Reading the interface of a minibinder against RNA 2',3'-cyclic phosphodiesterase

The binder covered a surface of strands and loops on the RNA 2',3'-cyclic phosphodiesterase of Paenibacillus, where arginines lay among aromatic and aliphatic side chains. All structures and outcomes here were computed, not measured.

Target sequence: MSSETLRLFIAIPIDEKWREQLIEKSTLLKSNLHFQKWTHPEDYHITLKFLGDTSVSKIQQIEKLLNNVAEVTDPFELRGKGWGTFGSQTSPNILWASVGGDLNSLTELHRKIDDSMDGLFPRENRVFSPHLTIARRYKGKDQLKTSIEDYFPDAIESVISWSVKEMKLYESNLQKKPMYKSIASFKFV

Starting binder, 89 residues: MIKYIKVRLYLEDKNGKYFLAESVVEEDADVADMKSYLEKYLEESEEDVTAEDLKDAIYDYLFDAEYSDDKSVEVREIEESEFQEDEVV

Modelled complex:
């Protein structure tokens, strides 16, 4: 009898005002850019740690560990910062939004989570590069402009700042839309 | 320095087909986890999975697992006679 598993990751949900701004800007970008897949607004997030295929029997232990991390984490501020791409200049794999603000606290939170999961999940050895994926797999014929902001007609950029007060454990189901379901939330002190 | 490896995945869907998927992933990528993810994706699909669907799923896995932006994915269907007992990673 095979054990039941869920595909899990830990992430920060984003502020509703920033979500609204990202929806507006992605709508403008969609009129000019052809990406294979645009992230559903309910799926917007900043990943802290990917856990992968995880036995249901581990979930209580994971929640306990994340509660312990949350109990020693003060809320901190983030803000929307800019836009970028990963991949080739002519056919980028990812269009993303970046974050600014208290990146030291954000990086420390990532590290605390990775430390707390040691022995249960592999250590993350890659450099932590926080971002929010907007779209995947560019399919347009024209090269992207060097500044994503050039696609926004006459908009005055509004910097959205917010206090990050929680993290969440998410289940990923690629065949659903939205793909990500919050299983648990962990509030900071 | 990040190093990359080329991975070939031979997958069977619920209809018995074998799929060849090729991906370039970081050397430290958990290819067994990717294979497990894709097998579950195939089992849970209510409709036949096309090569383009599988390509999208592989990209979604890699991006969710935050592997590098140098990914290259190719997918094609194979006949059962083309499947060899070469390694599925």
């Amino acid at each position: 009898m095979s054990s039941e598993t869920l595909r899990l990751f830990i992430a920060i949900p984003i502020d509703e005002k920033w979500r609204e701004q990202l929806i507006e800007k992605s709508t403008l970008l969609k009129s000019n850019l052809h990406f294979q897949k645009w992230t559903h607004p309910e799926d917007y997030h900043i990943t802290l740690k990917f856990l992968g295929d995880t036995s249901v029997s581990k979930i209580q232990q994971i929640e306990k560990l994340l509660n312990n991390v949350a109990e020693v984490t003060d809320p901190f501020e983030l803000r929307g910062k800019g836009w970028g791409t990963f991949g080739s200049q002519t056919s980028p794999n990812i269009l993303w939004a970046s974050v600014g603000g208290d990146l030291n606290s954000l990086t420390e939170l990532h590290r605390k989570i990775d430390d707390s999961m040691d022995g249960l999940f592999p250590r993350e050895n890659r450099v932590f590069s926080p971002h929010l994926t907007i779209a995947r797999r560019y399919k347009g014929k024209d090269q992207l402009k060097t500044s994503i902001e050039d696609y926004f007609p006459d908009a005055i950029e509004s910097v959205i700042s917010w206090s990050v007060k929680e993290m969440k454990l998410y289940e990923s189901n690629l065949q659903k839309k939205p793909m990500y379901k919050s299983i648990a939330s962990f509030k900071f002190v | 320095m990040i190093k990359y490896i080329k991975v070939r995945l031979y997958l069977e869907d619920k209809n018995g087909k074998y799929f060849l998927a090729e991906s370039v992933v970081e050397e430290d990528a958990d290819v067994a986890d990717m294979k497990s993810y894709l097998e579950k994706y195939l089992e849970e699909s209510e409709e036949d999975v096309t090569a383009e669907d599988l390509k999208d799923a592989i990209y979604d896995y890699l991006f969710d697992a935050e592997y590098s932006d140098d990914k290259s994915v190719e997918v094609r269907e194979i006949e059962e006679s083309e499947f060899q007992e070469d390694e599925v990673v």

The binder engaged this surface through helix 1, helix 2 and the following loop. Each round mutated the working design, meaning the best so far, and was judged against it.

Round 1 tested F63L+D69Y, whose predicted interface was far better. On helix 2, leucine kept phenylalanine's packing against target N93, I94 and R136 and also reached R137. In the loop, Y69 left target F86 to rest on and hydrogen-bond with target N93. The binder also shifted, and neither mutation could be credited alone. Both entered the working design.

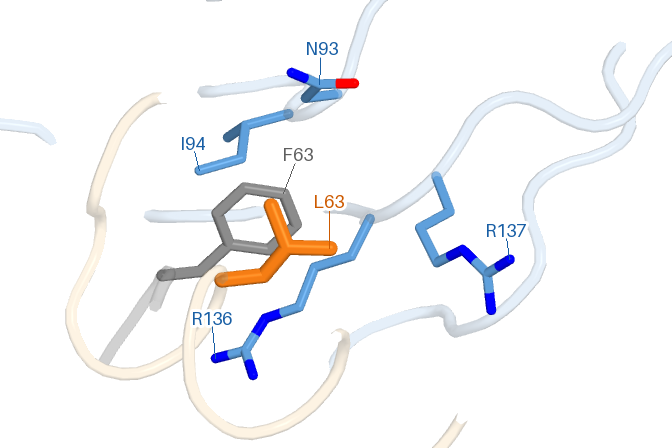
F63L beside target N93, I94, R136 and R137, with the old side chain gray, the new one orange and target residues blue. Each close-up shows one of several predicted models, with close polar atoms joined by dashes; the description keeps to bonds found in a majority of the models.

Following S68P in round 2, the binder was expected to bind less tightly. Neither residue held a steady contact from this loop position. Elsewhere, binder L63 lost target R137 and binder E66 lost its hydrogen bond to target H131, suggesting an indirect cost in this setting.

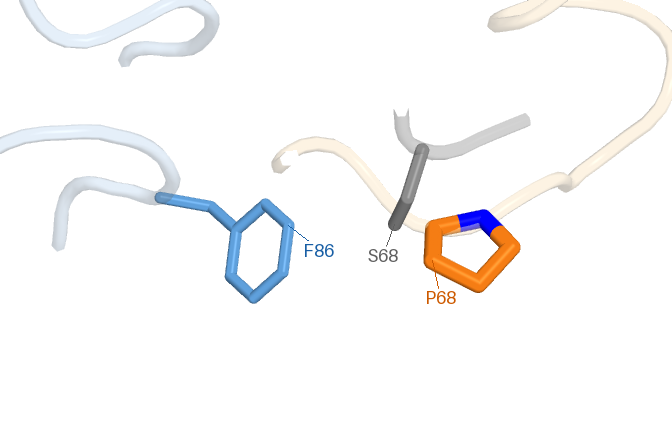
S68P beside target F86.

Round 3's D28N+Y37F variant was predicted to be the weaker binder. On helix 1, phenylalanine lay against target R7 and L174 as tyrosine had, while loop residue 28 lost a faint touch with target N125. These small changes did not explain the result.

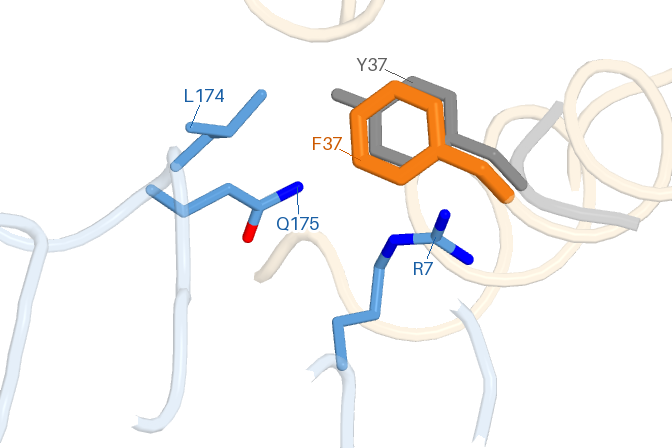
Y37F beside target R7, L174 and Q175.

With E26K in round 4, modelled binding became far weaker. Both side chains only grazed target R126 from strand 2, but the binder moved, losing hydrogen bonds to target H131 and N93. A positive charge near that arginine was plausibly unfavorable.

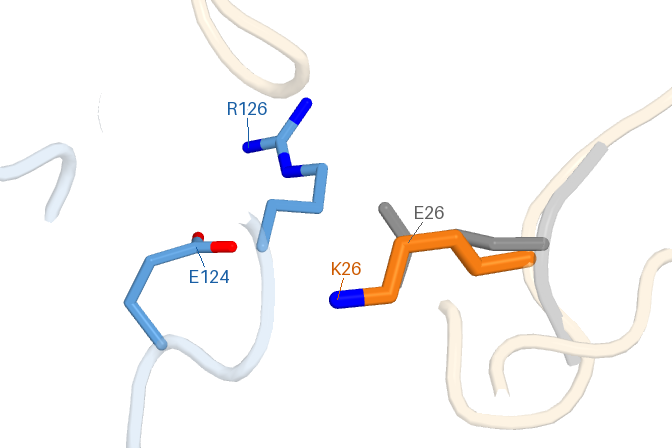
E26K beside target E124 and R126, with the old binder laid onto the new pose.

D64E+S81D, in round 5, was a computed setback. On helix 2, D64 had formed a salt bridge with target R136 and contacted target L174 and Y180. The longer glutamate met target R7, F50 and S172 instead. Binder position 81 made no steady contact, so the extra length at 64 was the likelier, though unisolated, cause.

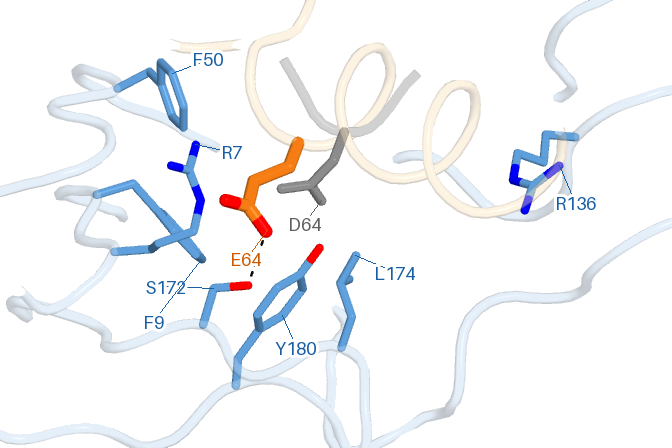
D64E among target R7, F50, R136, S172, L174 and Y180.

In round 6, D70I was predicted to bind better. This loop position gained a backbone hydrogen bond to target N93, and binder D64 gained a salt bridge to target R7, although helix 1 lost contacts. Isoleucine may have helped by positioning the loop's backbone. It joined the working design.

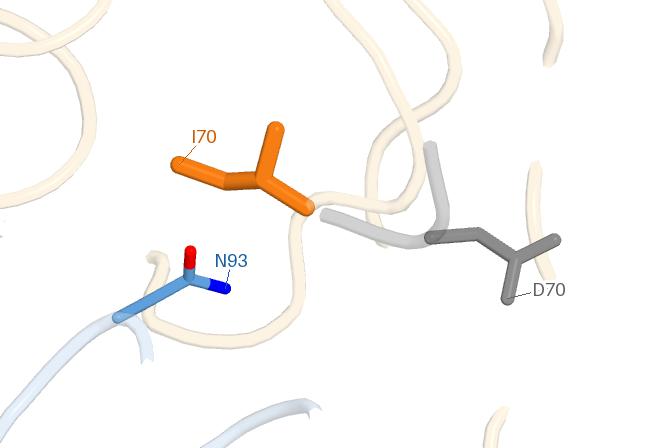
D70I beside target N93, with the old binder laid onto the new pose.

For D56Y+D60W in round 7, the computed interface was far worse. On helix 2, D56 had paired with target R137, while D60 had brushed target K37, R136 and L174. The variant could not be placed reliably. Bulky rings replacing acids probably suited this basic patch poorly.

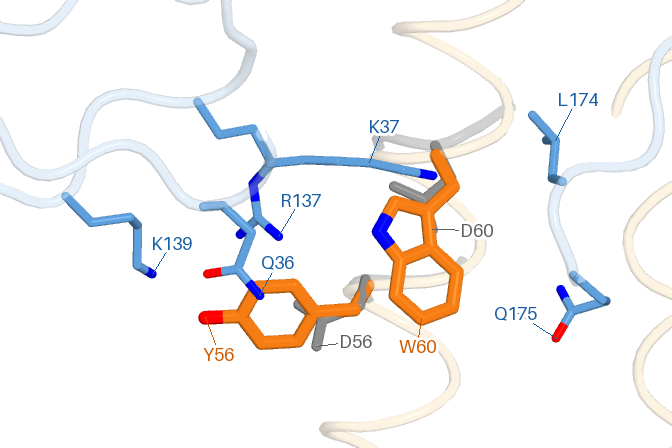
D56Y+D60W laid onto the earlier pose, near target Q36, K37, R137 and L174.

After A65R+Y69T in round 8, the binder was expected to hold about as tightly as before. On helix 2, arginine kept alanine's packing against target F50 and added a backbone hydrogen bond to target R126, but brought positive charge near target R7 and R126. Threonine lost tyrosine's contact with target F86 and G87. Restored helix 1 contacts may have compensated. The working design stayed unchanged.

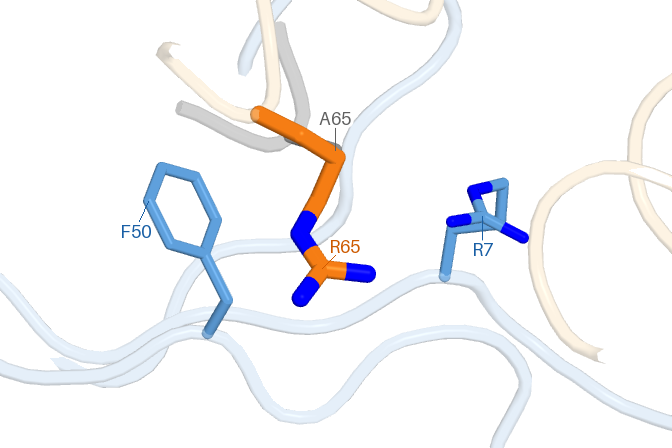
A65R beside target R7 and F50.

Round 9's D56P+Y61A variant was predicted to be much the weaker binder. No trustworthy pose emerged. The mutations removed the acid paired with target R137 and the ring resting on target R7, and proline may also have distorted helix 2. These effects could not be separated.

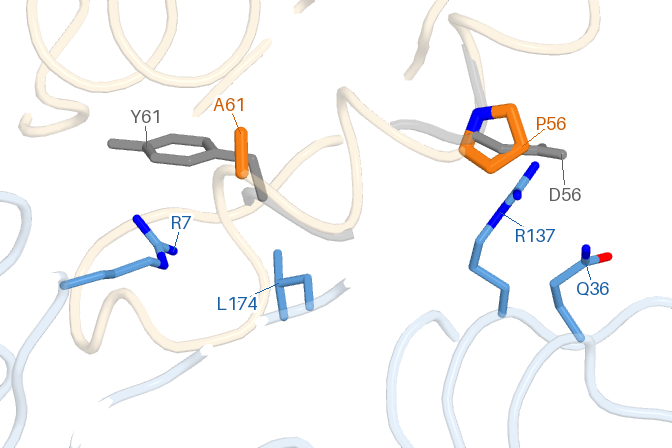
D56P+Y61A laid onto the earlier pose, near target R7, Q36, R137 and L174.

Following E26L+K40E in round 10, modelled binding was far weaker. Binder E26 had by now formed a salt bridge with target R126, while K40 on helix 1 only skimmed target T5. Losing that bridge was a plausible cost, but the variant's placement was too uncertain to tell.

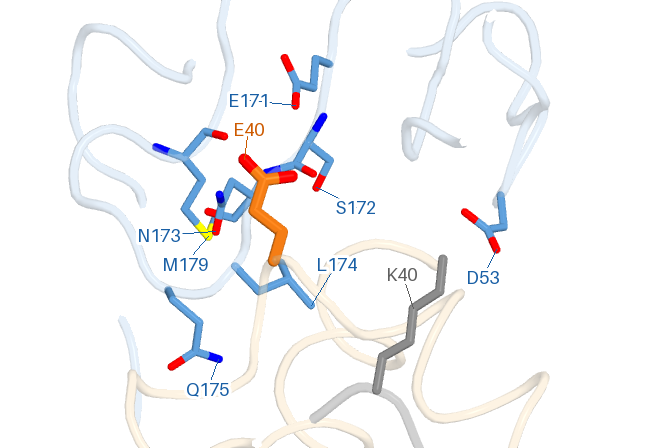
K40E laid onto the earlier pose, near target D53, E171, L174 and Q175.

D56Y+I70V, in round 11, was a predicted setback. Tyrosine exchanged the salt bridge with target R137 for packing against target Q36, while valine preserved the backbone hydrogen bond to target N93. As in rounds 7 and 9, this suggested that binder position 56 favored an acid, though it had never changed alone.

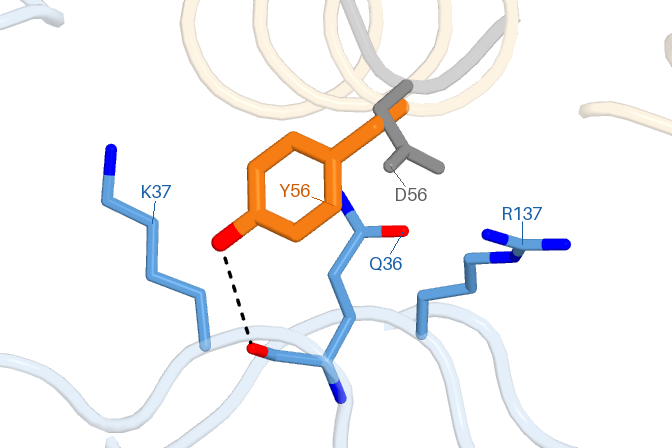
D56Y beside target Q36, K37 and R137.

In round 12, D30N+S68P was computed to bind better. Loop residue N30 gained a light touch with target P122. Unlike in round 2, binder S68 already lay against target F86, with a backbone hydrogen bond to target N93, and proline kept both. It may have stiffened a loop now suitably arranged, though D30N could also have been responsible. Both entered the working design.

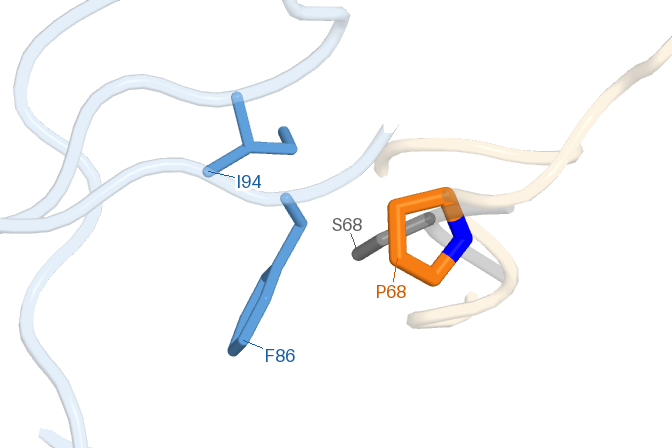
S68P beside target F86 and I94.

For E26Y in round 13, the modelled interface was worse. Tyrosine lay against target R126 but could not replace glutamate's salt bridge. Together with the lysine and leucine variants, this implied that negative charge mattered at binder position 26.

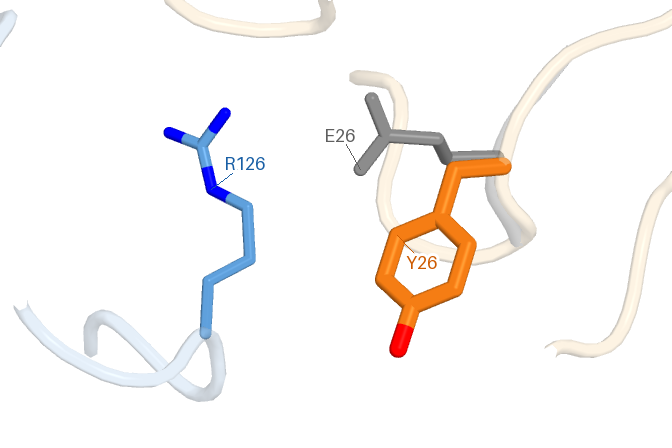
E26Y beside target R126.

Following D28E+Y67F in round 14, expected binding was about as tight as before. Both loop positions stayed against target R126, suggesting that neither the acid's length nor the ring's hydroxyl mattered much. The pair was not carried forward.

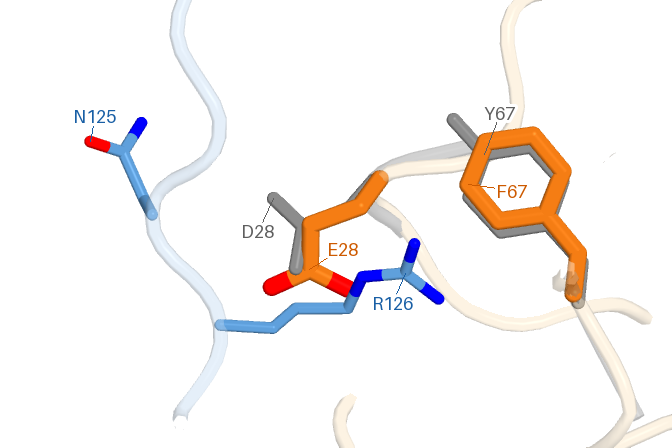
D28E+Y67F beside target N125 and R126.

Round 15's Y37V+Y69L variant was predicted to be about an equally good binder. Valine kept target R7 and traded target L174 for D53, while leucine only grazed target G87 and N93, losing tyrosine's contact with F86. New helix 1 packing may have offset this and the lost salt bridge to target R126. Neither mutation was kept.

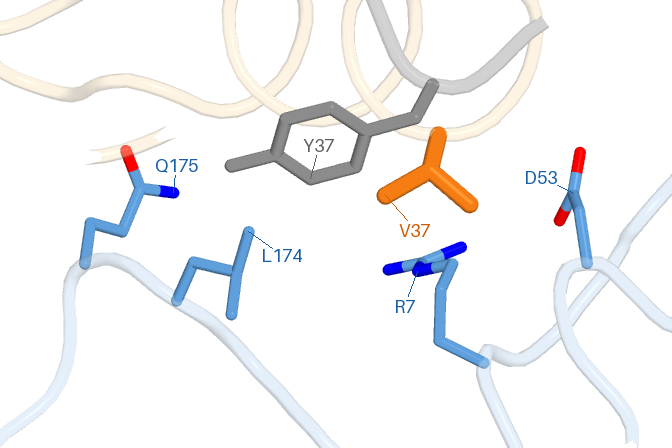
Y37V beside target R7, D53, L174 and Q175.

The best design was therefore that of round 12, carrying D30N+F63L+S68P+D69Y+D70I. It had a confidently modelled interface and was predicted to bind far better than the start.

Final binder: MIKYIKVRLYLEDKNGKYFLAESVVEEDANVADMKSYLEKYLEESEEDVTAEDLKDAIYDYLLDAEYPYIKSVEVREIEESEFQEDEVV

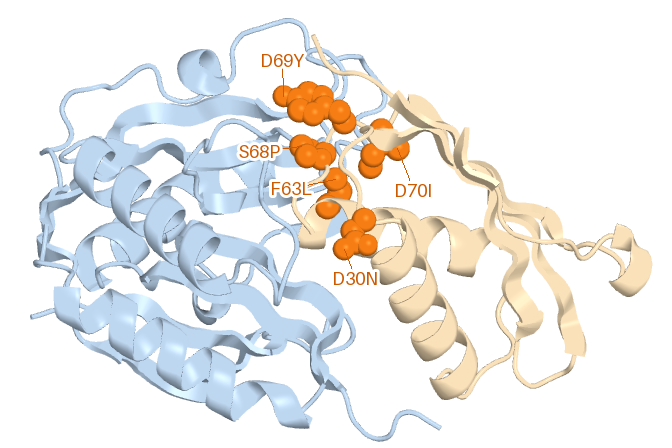
The final complex, with the target pale blue, the binder pale orange and side chains differing from the start as orange spheres.

Overall, the predictions favored acids facing the target's arginines: binder E26 at target R126, binder D56 at target R137, and the short binder D64 between target R7 and R136. Packing complemented these charges, with binder Y61 against target R7 and binder L63 against target N93, I94, R136 and R137. In the binder's loop, they favored isoleucine over aspartate at 70, and accepted proline at 68 in a design where that position already met target F86 and N93. Binder positions 28, 37, 65, 67 and 69 tolerated some paired substitutions. The changes they disfavored were reversing or removing the charge at 26 and, on the evidence of paired mutations, replacing the acid at 56 or lengthening the one at 64.